Interviewer: The target is a Cupin 2 conserved barrel domain protein from Caldicellulosiruptor: MPKRNIKEEPVMFGDPGFSSWGIAYYKKGQKNIVERHTHDCDEYYFVLEGKLKVTSEDKEYILEKGDMLWTKMGDFHEIVEALEDTTMFWLEGPLMGKRRKGHQYEL

The starting antibody Fv is: VH: EVQLVESGGGLVQPGGSLRLSCAASGFTLGEWFMSWVRQAPGKGLEWVSVILPSGSTSYADSVKGRFTISRHNSKNTLYLQMNSLRAEDTAVYYCARGLYKLDVWGQGTTVTVSS VL: DIVMTQSPSFLSASVGDRVTITCRASQGINRYSVAWYQQKPGKAPKLLIYAGSRLQSGVPSRFSGSGSGTEFTLTISSLQPEDFATYYCQQVDDDYRSTFGQGTKLEIK

This is the structural model for those sequences.
Amino acid sequence: MPKRNIKEEPVMFGDPGFSSWGIAYYKKGQKNIVERHTHDCDEYYFVLEGKLKVTSEDKEYILEKGDMLWTKMGDFHEIVEALEDTTMFWLEGPLMGKRRKGHQYEL
Amino acid sequence: EVQLVESGGGLVQPGGSLRLSCAASGFTLGEWFMSWVRQAPGKGLEWVSVILPSGSTSYADSVKGRFTISRHNSKNTLYLQMNSLRAEDTAVYYCARGLYKLDVWGQGTTVTVSS
Amino acid sequence: DIVMTQSPSFLSASVGDRVTITCRASQGINRYSVAWYQQKPGKAPKLLIYAGSRLQSGVPSRFSGSGSGTEFTLTISSLQPEDFATYYCQQVDDDYRSTFGQGTKLEIK
């Protein structure tokens, strides 16, 4: 069960509309963090702290605190390098009514 | 407006060399995958090479070892150095933005390899 | 290299026809690496479909792409006069290498 801060109004974590989510931490200088891949769903990256180099749709992006990247279904994307110690929250959208694992590293 | 303009084509003898340029405007070239694609007279499209933002490159087998893709980011310009040219390299050469999605194309520059 | 073989190589059709062009890969490929292009004589190619089935901005909705494994199709649901052109499929492999199909020339009947 996710931890909550009981001094604030309850935040609803109960989903709907997303198939999975997580939080990742990368150390400054870490490279080849997530190999080039694609999904059968949309994916969203939110950089909570730090600076992250990614590619999406044939373009390189530098994501800093407060930035979001939307990787559309079928987009080949890659997390290339953490330019600073980075904390990233990510979400995956619906699998268009289908059930499968989100990330696929085998084709 | 996003544009790509190729230049540097011409007539060259077999075994010769030529350098093509592609000037980009309306976007930062160094942030994108950038490709060269060629088309021989009356023939189909042939992908030639790509350069990634990282500087990593990839080549079609037909040109590997003879052609070198490069860029100059402050000039916003892509290059194709073509060495040891052969008659079968005769084509219109396009630069194109991307690899999986070639969404912007120049109008091409013609290379003719003939004695 | 992965060979993309288009069929038919030539196609004659009338305005209003439904047209299907097929591209077959020499081995199974990721369907999201497939794109389709239109080229008119004397012009640079134009992107129609990318990521297998996603319509490029500004391309009419009569164009659609589908397929998986080794077989991919471009469909024009109701052929228009401006659709007479040559069409190419493209794939990208895991090593950032790409190949095009040989092309399909679509002519007016």

Where do they meet?

Designer: The heavy chain mainly meets the target's Glu57 to Glu60 stretch, the light chain meets loops around Asp40 and Lys72 to Phe76, and both reach Arg36. Antibody residues are marked heavy or light and numbered sequentially along each chain. Every structure and outcome here is predicted, not measured.

Interviewer: Light Arg54 lies against target Lys72 and hydrogen-bonds to Met73's backbone. Will R54Q engage the target more strongly?

Designer: Yes, more strongly in the prediction, so it becomes the running best. Glutamine keeps the hydrogen bond and probably relieves repulsion between two positive charges.

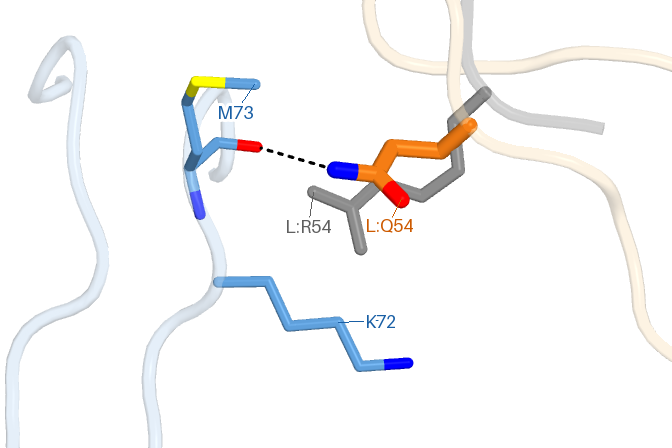
Light R54Q beside Lys72 and Met73, with the old side chain gray, the new orange and target residues blue. Dashes in these pictures mark polar contacts in a single prediction; only those that persist from model to model count as bonds in the text.

Interviewer: Heavy Trp32, in CDR-H1, rests on target Lys59. Would W32Y mature affinity?

Designer: No, predicted affinity erodes. Tyrosine still reaches Lys59, but its smaller ring may cover it less well.

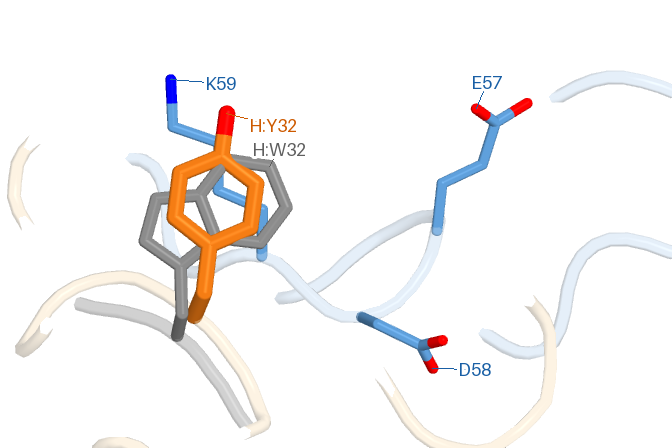
Heavy W32Y with target Glu57, Asp58 and Lys59.

Interviewer: Heavy Glu31 makes a salt bridge with target Lys59 and a backbone hydrogen bond with Glu60. Where does E31D stand?

Designer: Level with the running best, as modelled, so glutamate stays. Aspartate preserves both bonds, though it sits near Glu60's like charge.

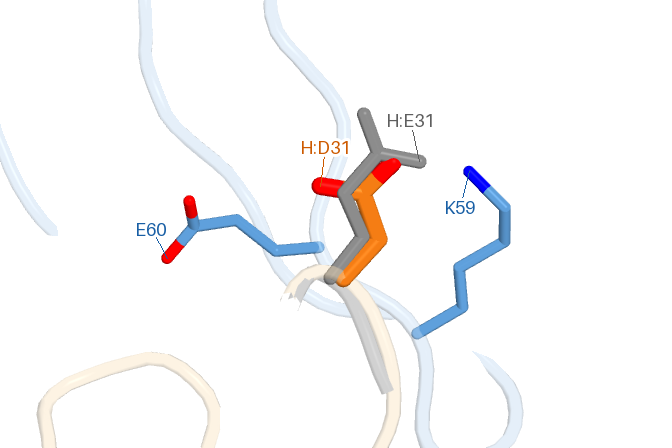
Heavy E31D with target Lys59 and Glu60.

Interviewer: Heavy Leu99, in CDR-H3, bonds to target Asp58 through its backbone. Will L99M strengthen binding?

Designer: No, predicted binding is about as strong, and leucine stays. Methionine offers the same backbone bond, which likely explains the tie.

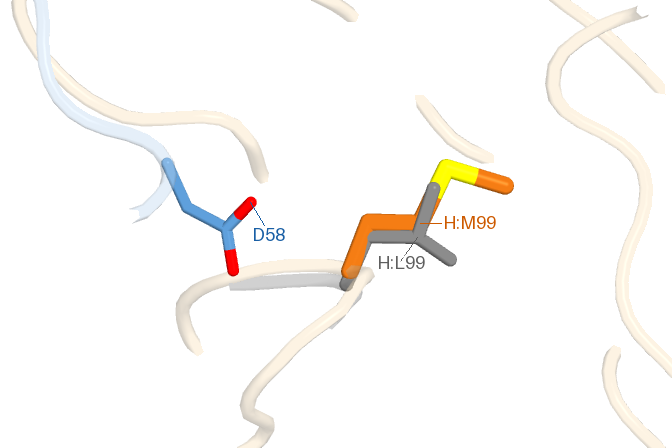
Heavy L99M with target Asp58.

Interviewer: Heavy Phe33 packs and backbone-bonds with target Asp58. Light Ile29 grazes Leu107, and light Tyr50 grazes Glu57 and Lys72. Would heavy F33W with light I29V and Y50R improve affinity?

Designer: No, computed affinity falls. Tryptophan keeps the Asp58 contacts, while valine makes no steady contact. Arginine pairs with Glu57 and Asp75 but approaches positive Lys72. No single mutation can be blamed.

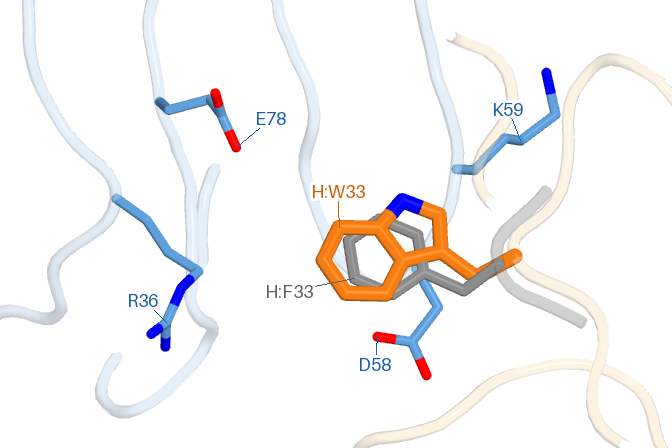
Heavy F33W with target Arg36, Asp58, Lys59 and Glu78.

Interviewer: Heavy Gly98 brushes target Asp58, light Ala51 sits on Gly74, and light Val92 brushes Glu106. Where does heavy G98D with light A51P and V92I rank?

Designer: Far behind in the prediction, with no reliable placement on the target. An acid beside Asp58 or a proline distorting CDR-L2 could be responsible.

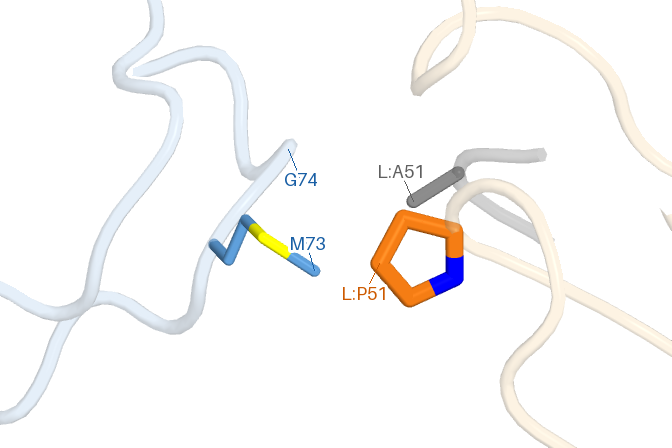
Light A51P, laid onto the earlier design's pose, with target Met73 and Gly74.

Interviewer: Light Tyr50, in the framework, only skims target Glu57 and Lys72. Will Y50W tighten binding?

Designer: Yes, predicted binding is stronger, making this the running best. The larger ring lies against Glu57, Lys72 and Asp75, probably filling space tyrosine leaves open. Heavy Lys101 also settles against Glu57.

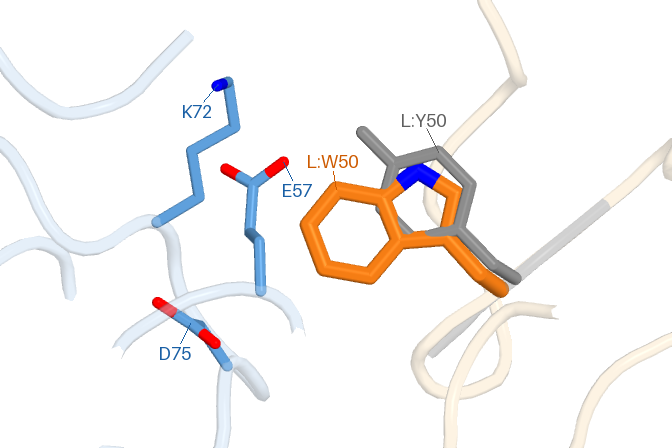
Light Y50W with target Glu57, Lys72 and Asp75.

Interviewer: Would F33Y alone, where heavy Phe33 meets target Asp58, mature affinity?

Designer: No, modelled affinity stays flat, so it isn't kept. The contacts are unchanged, and the hydroxyl seems to add little.

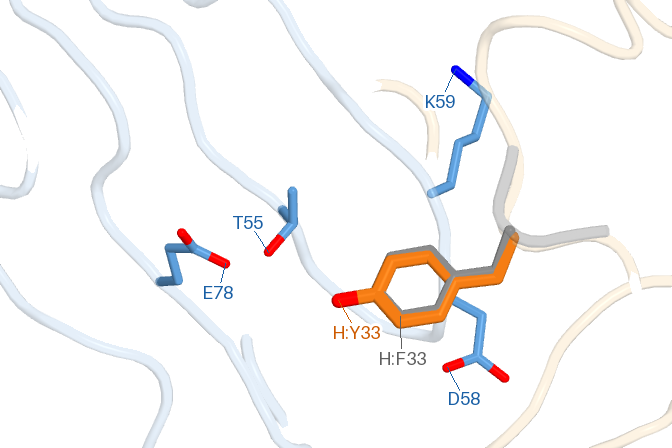
Heavy F33Y with target Thr55, Asp58, Lys59 and Glu78.

Interviewer: And where does heavy F33P, at that same Asp58 contact, stand?

Designer: Far behind, with no dependable complex predicted. Proline lacks both the aromatic ring and the backbone NH, so it may disrupt packing and hydrogen bonding together.

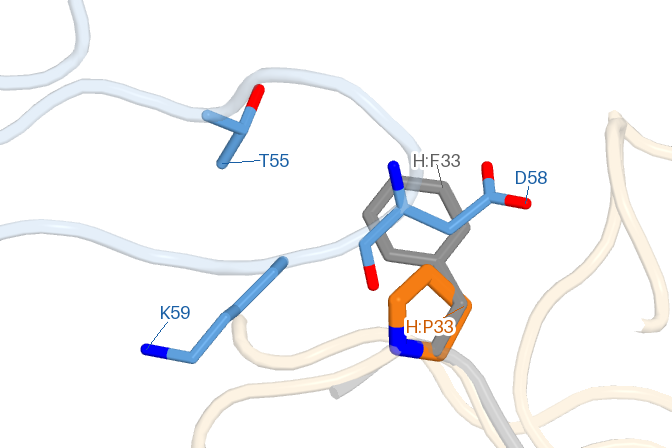
Heavy F33P, laid onto the earlier design's pose, with target Thr55, Asp58 and Lys59.

Interviewer: Heavy Gly98 hardly contacts target Asp58. Will G98R give a stronger grip?

Designer: No, a far weaker one is predicted. Arginine gains a salt bridge with Glu57, but heavy Lys101 loses its backbone bond to Asp58 and light Trp50 comes off Glu57. The bulk probably displaces useful neighbours.

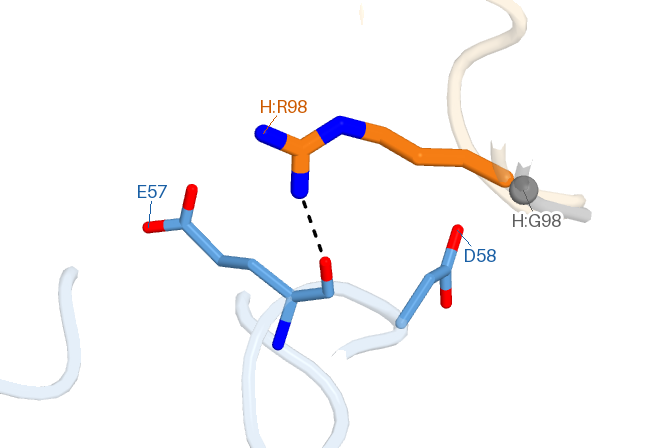
Heavy G98R with target Glu57 and Asp58.

Interviewer: Heavy Tyr100 packs against target Arg36, Asp58 and Phe76, hydrogen-bonding to the first two. Would Y100I raise affinity?

Designer: No, predicted affinity is about unchanged, and tyrosine stays. Isoleucine keeps the Phe76 packing and the backbone bond to Asp58. Several bonds to Arg36 disappear, so the contacts don't fully explain the tie.

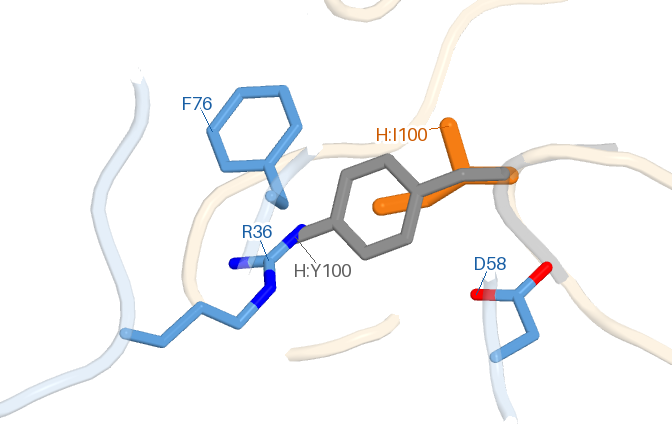
Heavy Y100I with target Arg36, Asp58 and Phe76.

Interviewer: In CDR-L3, light Asp93 grazes target Arg36, while light Asp94 backbone-bonds to it and sits near Glu106. Where do light D93E and D94Y, plus heavy F33Y at Asp58, stand?

Designer: Ahead in the prediction, and all three enter the running best. Light Tyr94 packs on Arg36 and Glu106 and hydrogen-bonds to both and to Glu35, while light Glu93 only grazes Glu106. Light Asn30 gains a bond to Tyr105's backbone. Since F33Y alone is neutral, the light pair probably supplies the gain, perhaps through added packing and less repulsion from Glu106.

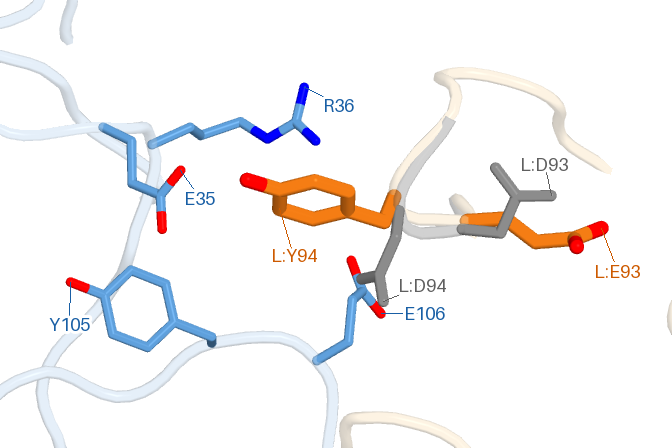
Light D94Y and D93E with target Glu35, Arg36, Tyr105 and Glu106.

Interviewer: With light Tyr94 touching target Glu35, Arg36 and Glu106, will Y94R bind more strongly?

Designer: No, about as strongly by prediction, so tyrosine remains. Arginine forms a salt bridge with Glu35 and contacts Tyr105 through Leu107, while light Asn30 leaves Phe76. The changes may cancel.

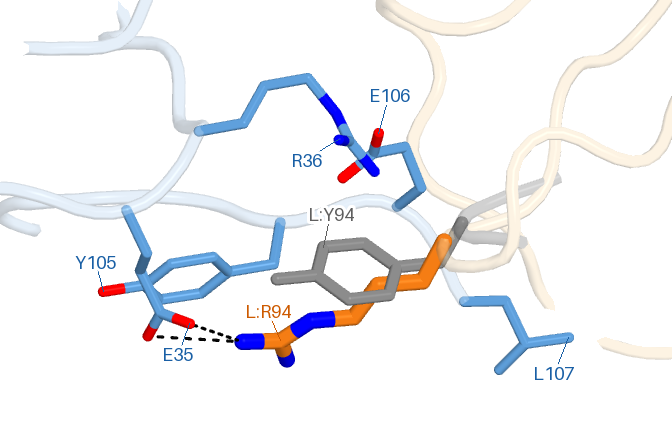
Light Y94R with target Glu35, Arg36, Tyr105, Glu106 and Leu107.

Interviewer: Heavy Trp32 now covers target Asp58 and Lys59. Would W32K be affinity-maturing?

Designer: No, predicted affinity erodes sharply, and no convincing arrangement emerges. Lysine probably sacrifices the broad packing surface while bringing positive charge near Lys59.

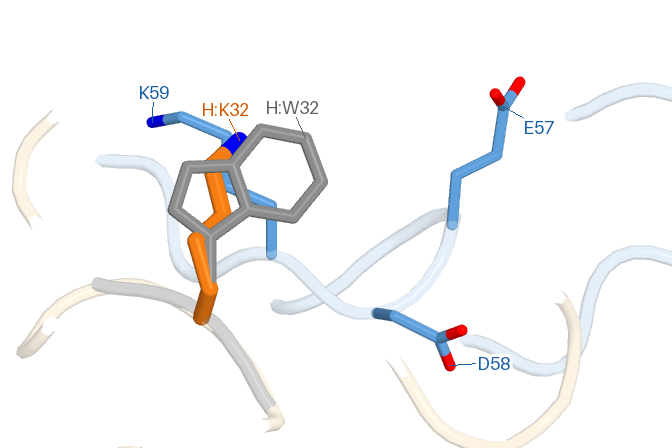
Heavy W32K, laid onto the earlier design's pose, with target Glu57, Asp58 and Lys59.

Interviewer: Heavy Gly98 borders target Asp58, heavy Tyr100 spans Arg36, Asp58 and Phe76, and light Asn30 touches Phe76 and Tyr105. Where does heavy G98A and Y100R with light N30D fall?

Designer: Behind the running best, as computed. Alanine presses on Asp58, and heavy Lys101 loses its bond there. Arginine faces Arg36's like charge, and aspartate loses the Tyr105 bond. Any of these might contribute.

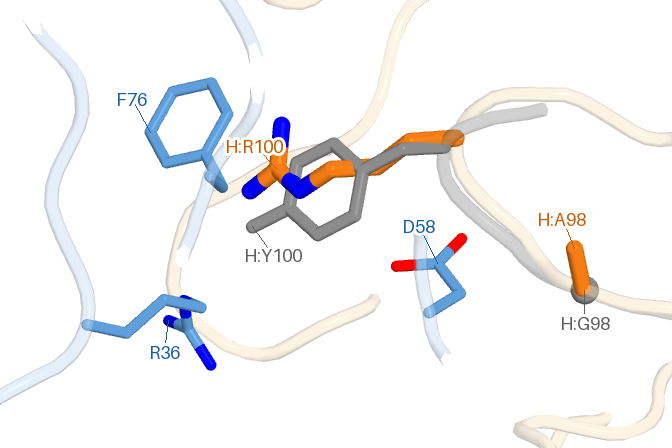
Heavy Y100R and G98A with target Arg36, Asp58 and Phe76.

Interviewer: Heavy Tyr100 and light Tyr94 both contact target Arg36, and light Gly28 skims Leu107. Will heavy Y100G with light G28S and Y94F engage more strongly?

Designer: No, less strongly in the model. Serine reaches Leu107, but glycine keeps only the backbone bond to Asp58, and phenylalanine shifts to Phe76 and Tyr105 without tyrosine's hydrogen bonds. Those losses plausibly add up.

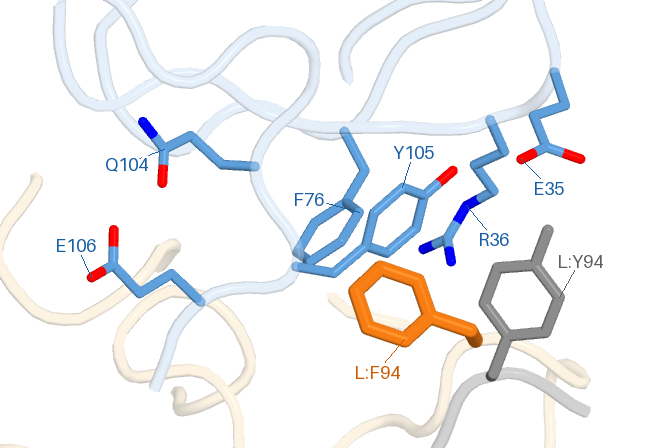
Light Y94F with target Glu35, Arg36, Phe76, Tyr105 and Glu106.

Interviewer: Light Asn30 touches target Phe76 and Tyr105, light Tyr94 spans Glu35, Arg36 and Glu106, and light Asp95 brushes Arg36. Would N30Y, Y94S and D95N together mature affinity?

Designer: No, predicted affinity drops. Light Tyr30 reaches Thr38, Phe76, Tyr105 and Glu106, but light Tyr32 comes off Phe76. Serine retains only the backbone bond to Arg36, and asparagine has no lasting contact. The losses may outweigh the new packing.

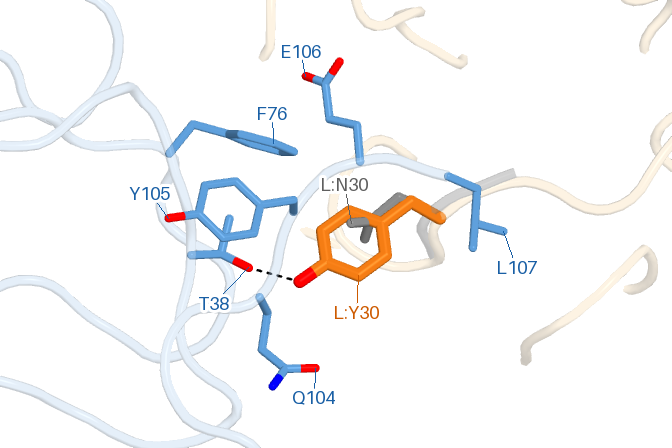
Light N30Y with target Thr38, Phe76, Tyr105 and Glu106.

Interviewer: Which design is best overall?

Designer: The one with heavy F33Y and light Y50W, R54Q, D93E and D94Y. It is predicted to bind far better than the start, with moderate confidence in its interface.

Its sequence is: VH: EVQLVESGGGLVQPGGSLRLSCAASGFTLGEWYMSWVRQAPGKGLEWVSVILPSGSTSYADSVKGRFTISRHNSKNTLYLQMNSLRAEDTAVYYCARGLYKLDVWGQGTTVTVSS VL: DIVMTQSPSFLSASVGDRVTITCRASQGINRYSVAWYQQKPGKAPKLLIWAGSQLQSGVPSRFSGSGSGTEFTLTISSLQPEDFATYYCQQVEYDYRSTFGQGTKLEIK

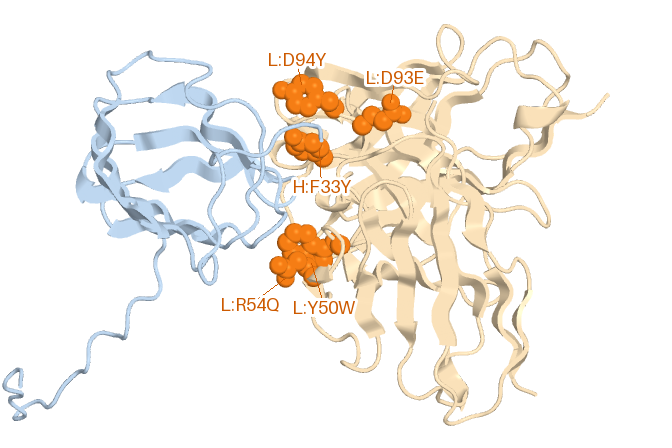
The final complex, target pale blue and binder pale orange, with side chains that differ from the start as orange spheres.

Interviewer: What does this target want from a binder?

Designer: Around target Asp58 and Lys59, the predictions favor either acid at heavy 31, tryptophan at heavy 32, phenylalanine or tyrosine at heavy 33, and glycine at heavy 98, with the backbone bonds from heavy 99 to 101 intact. Tyrosine or isoleucine at heavy 100 covers Phe76.

On the light chain, they favor tryptophan at 50 and neutral glutamine at 54 near target Lys72, and tyrosine or arginine at 94 near Glu35 and Glu106. Light Tyr32, packed across Thr38, Asp40 and Phe76, is never varied.

They disfavor proline at heavy 33, bulk at heavy 98 and positive charge beside the target's lysines. A new salt bridge is unlikely to help if it dislodges neighbouring contacts.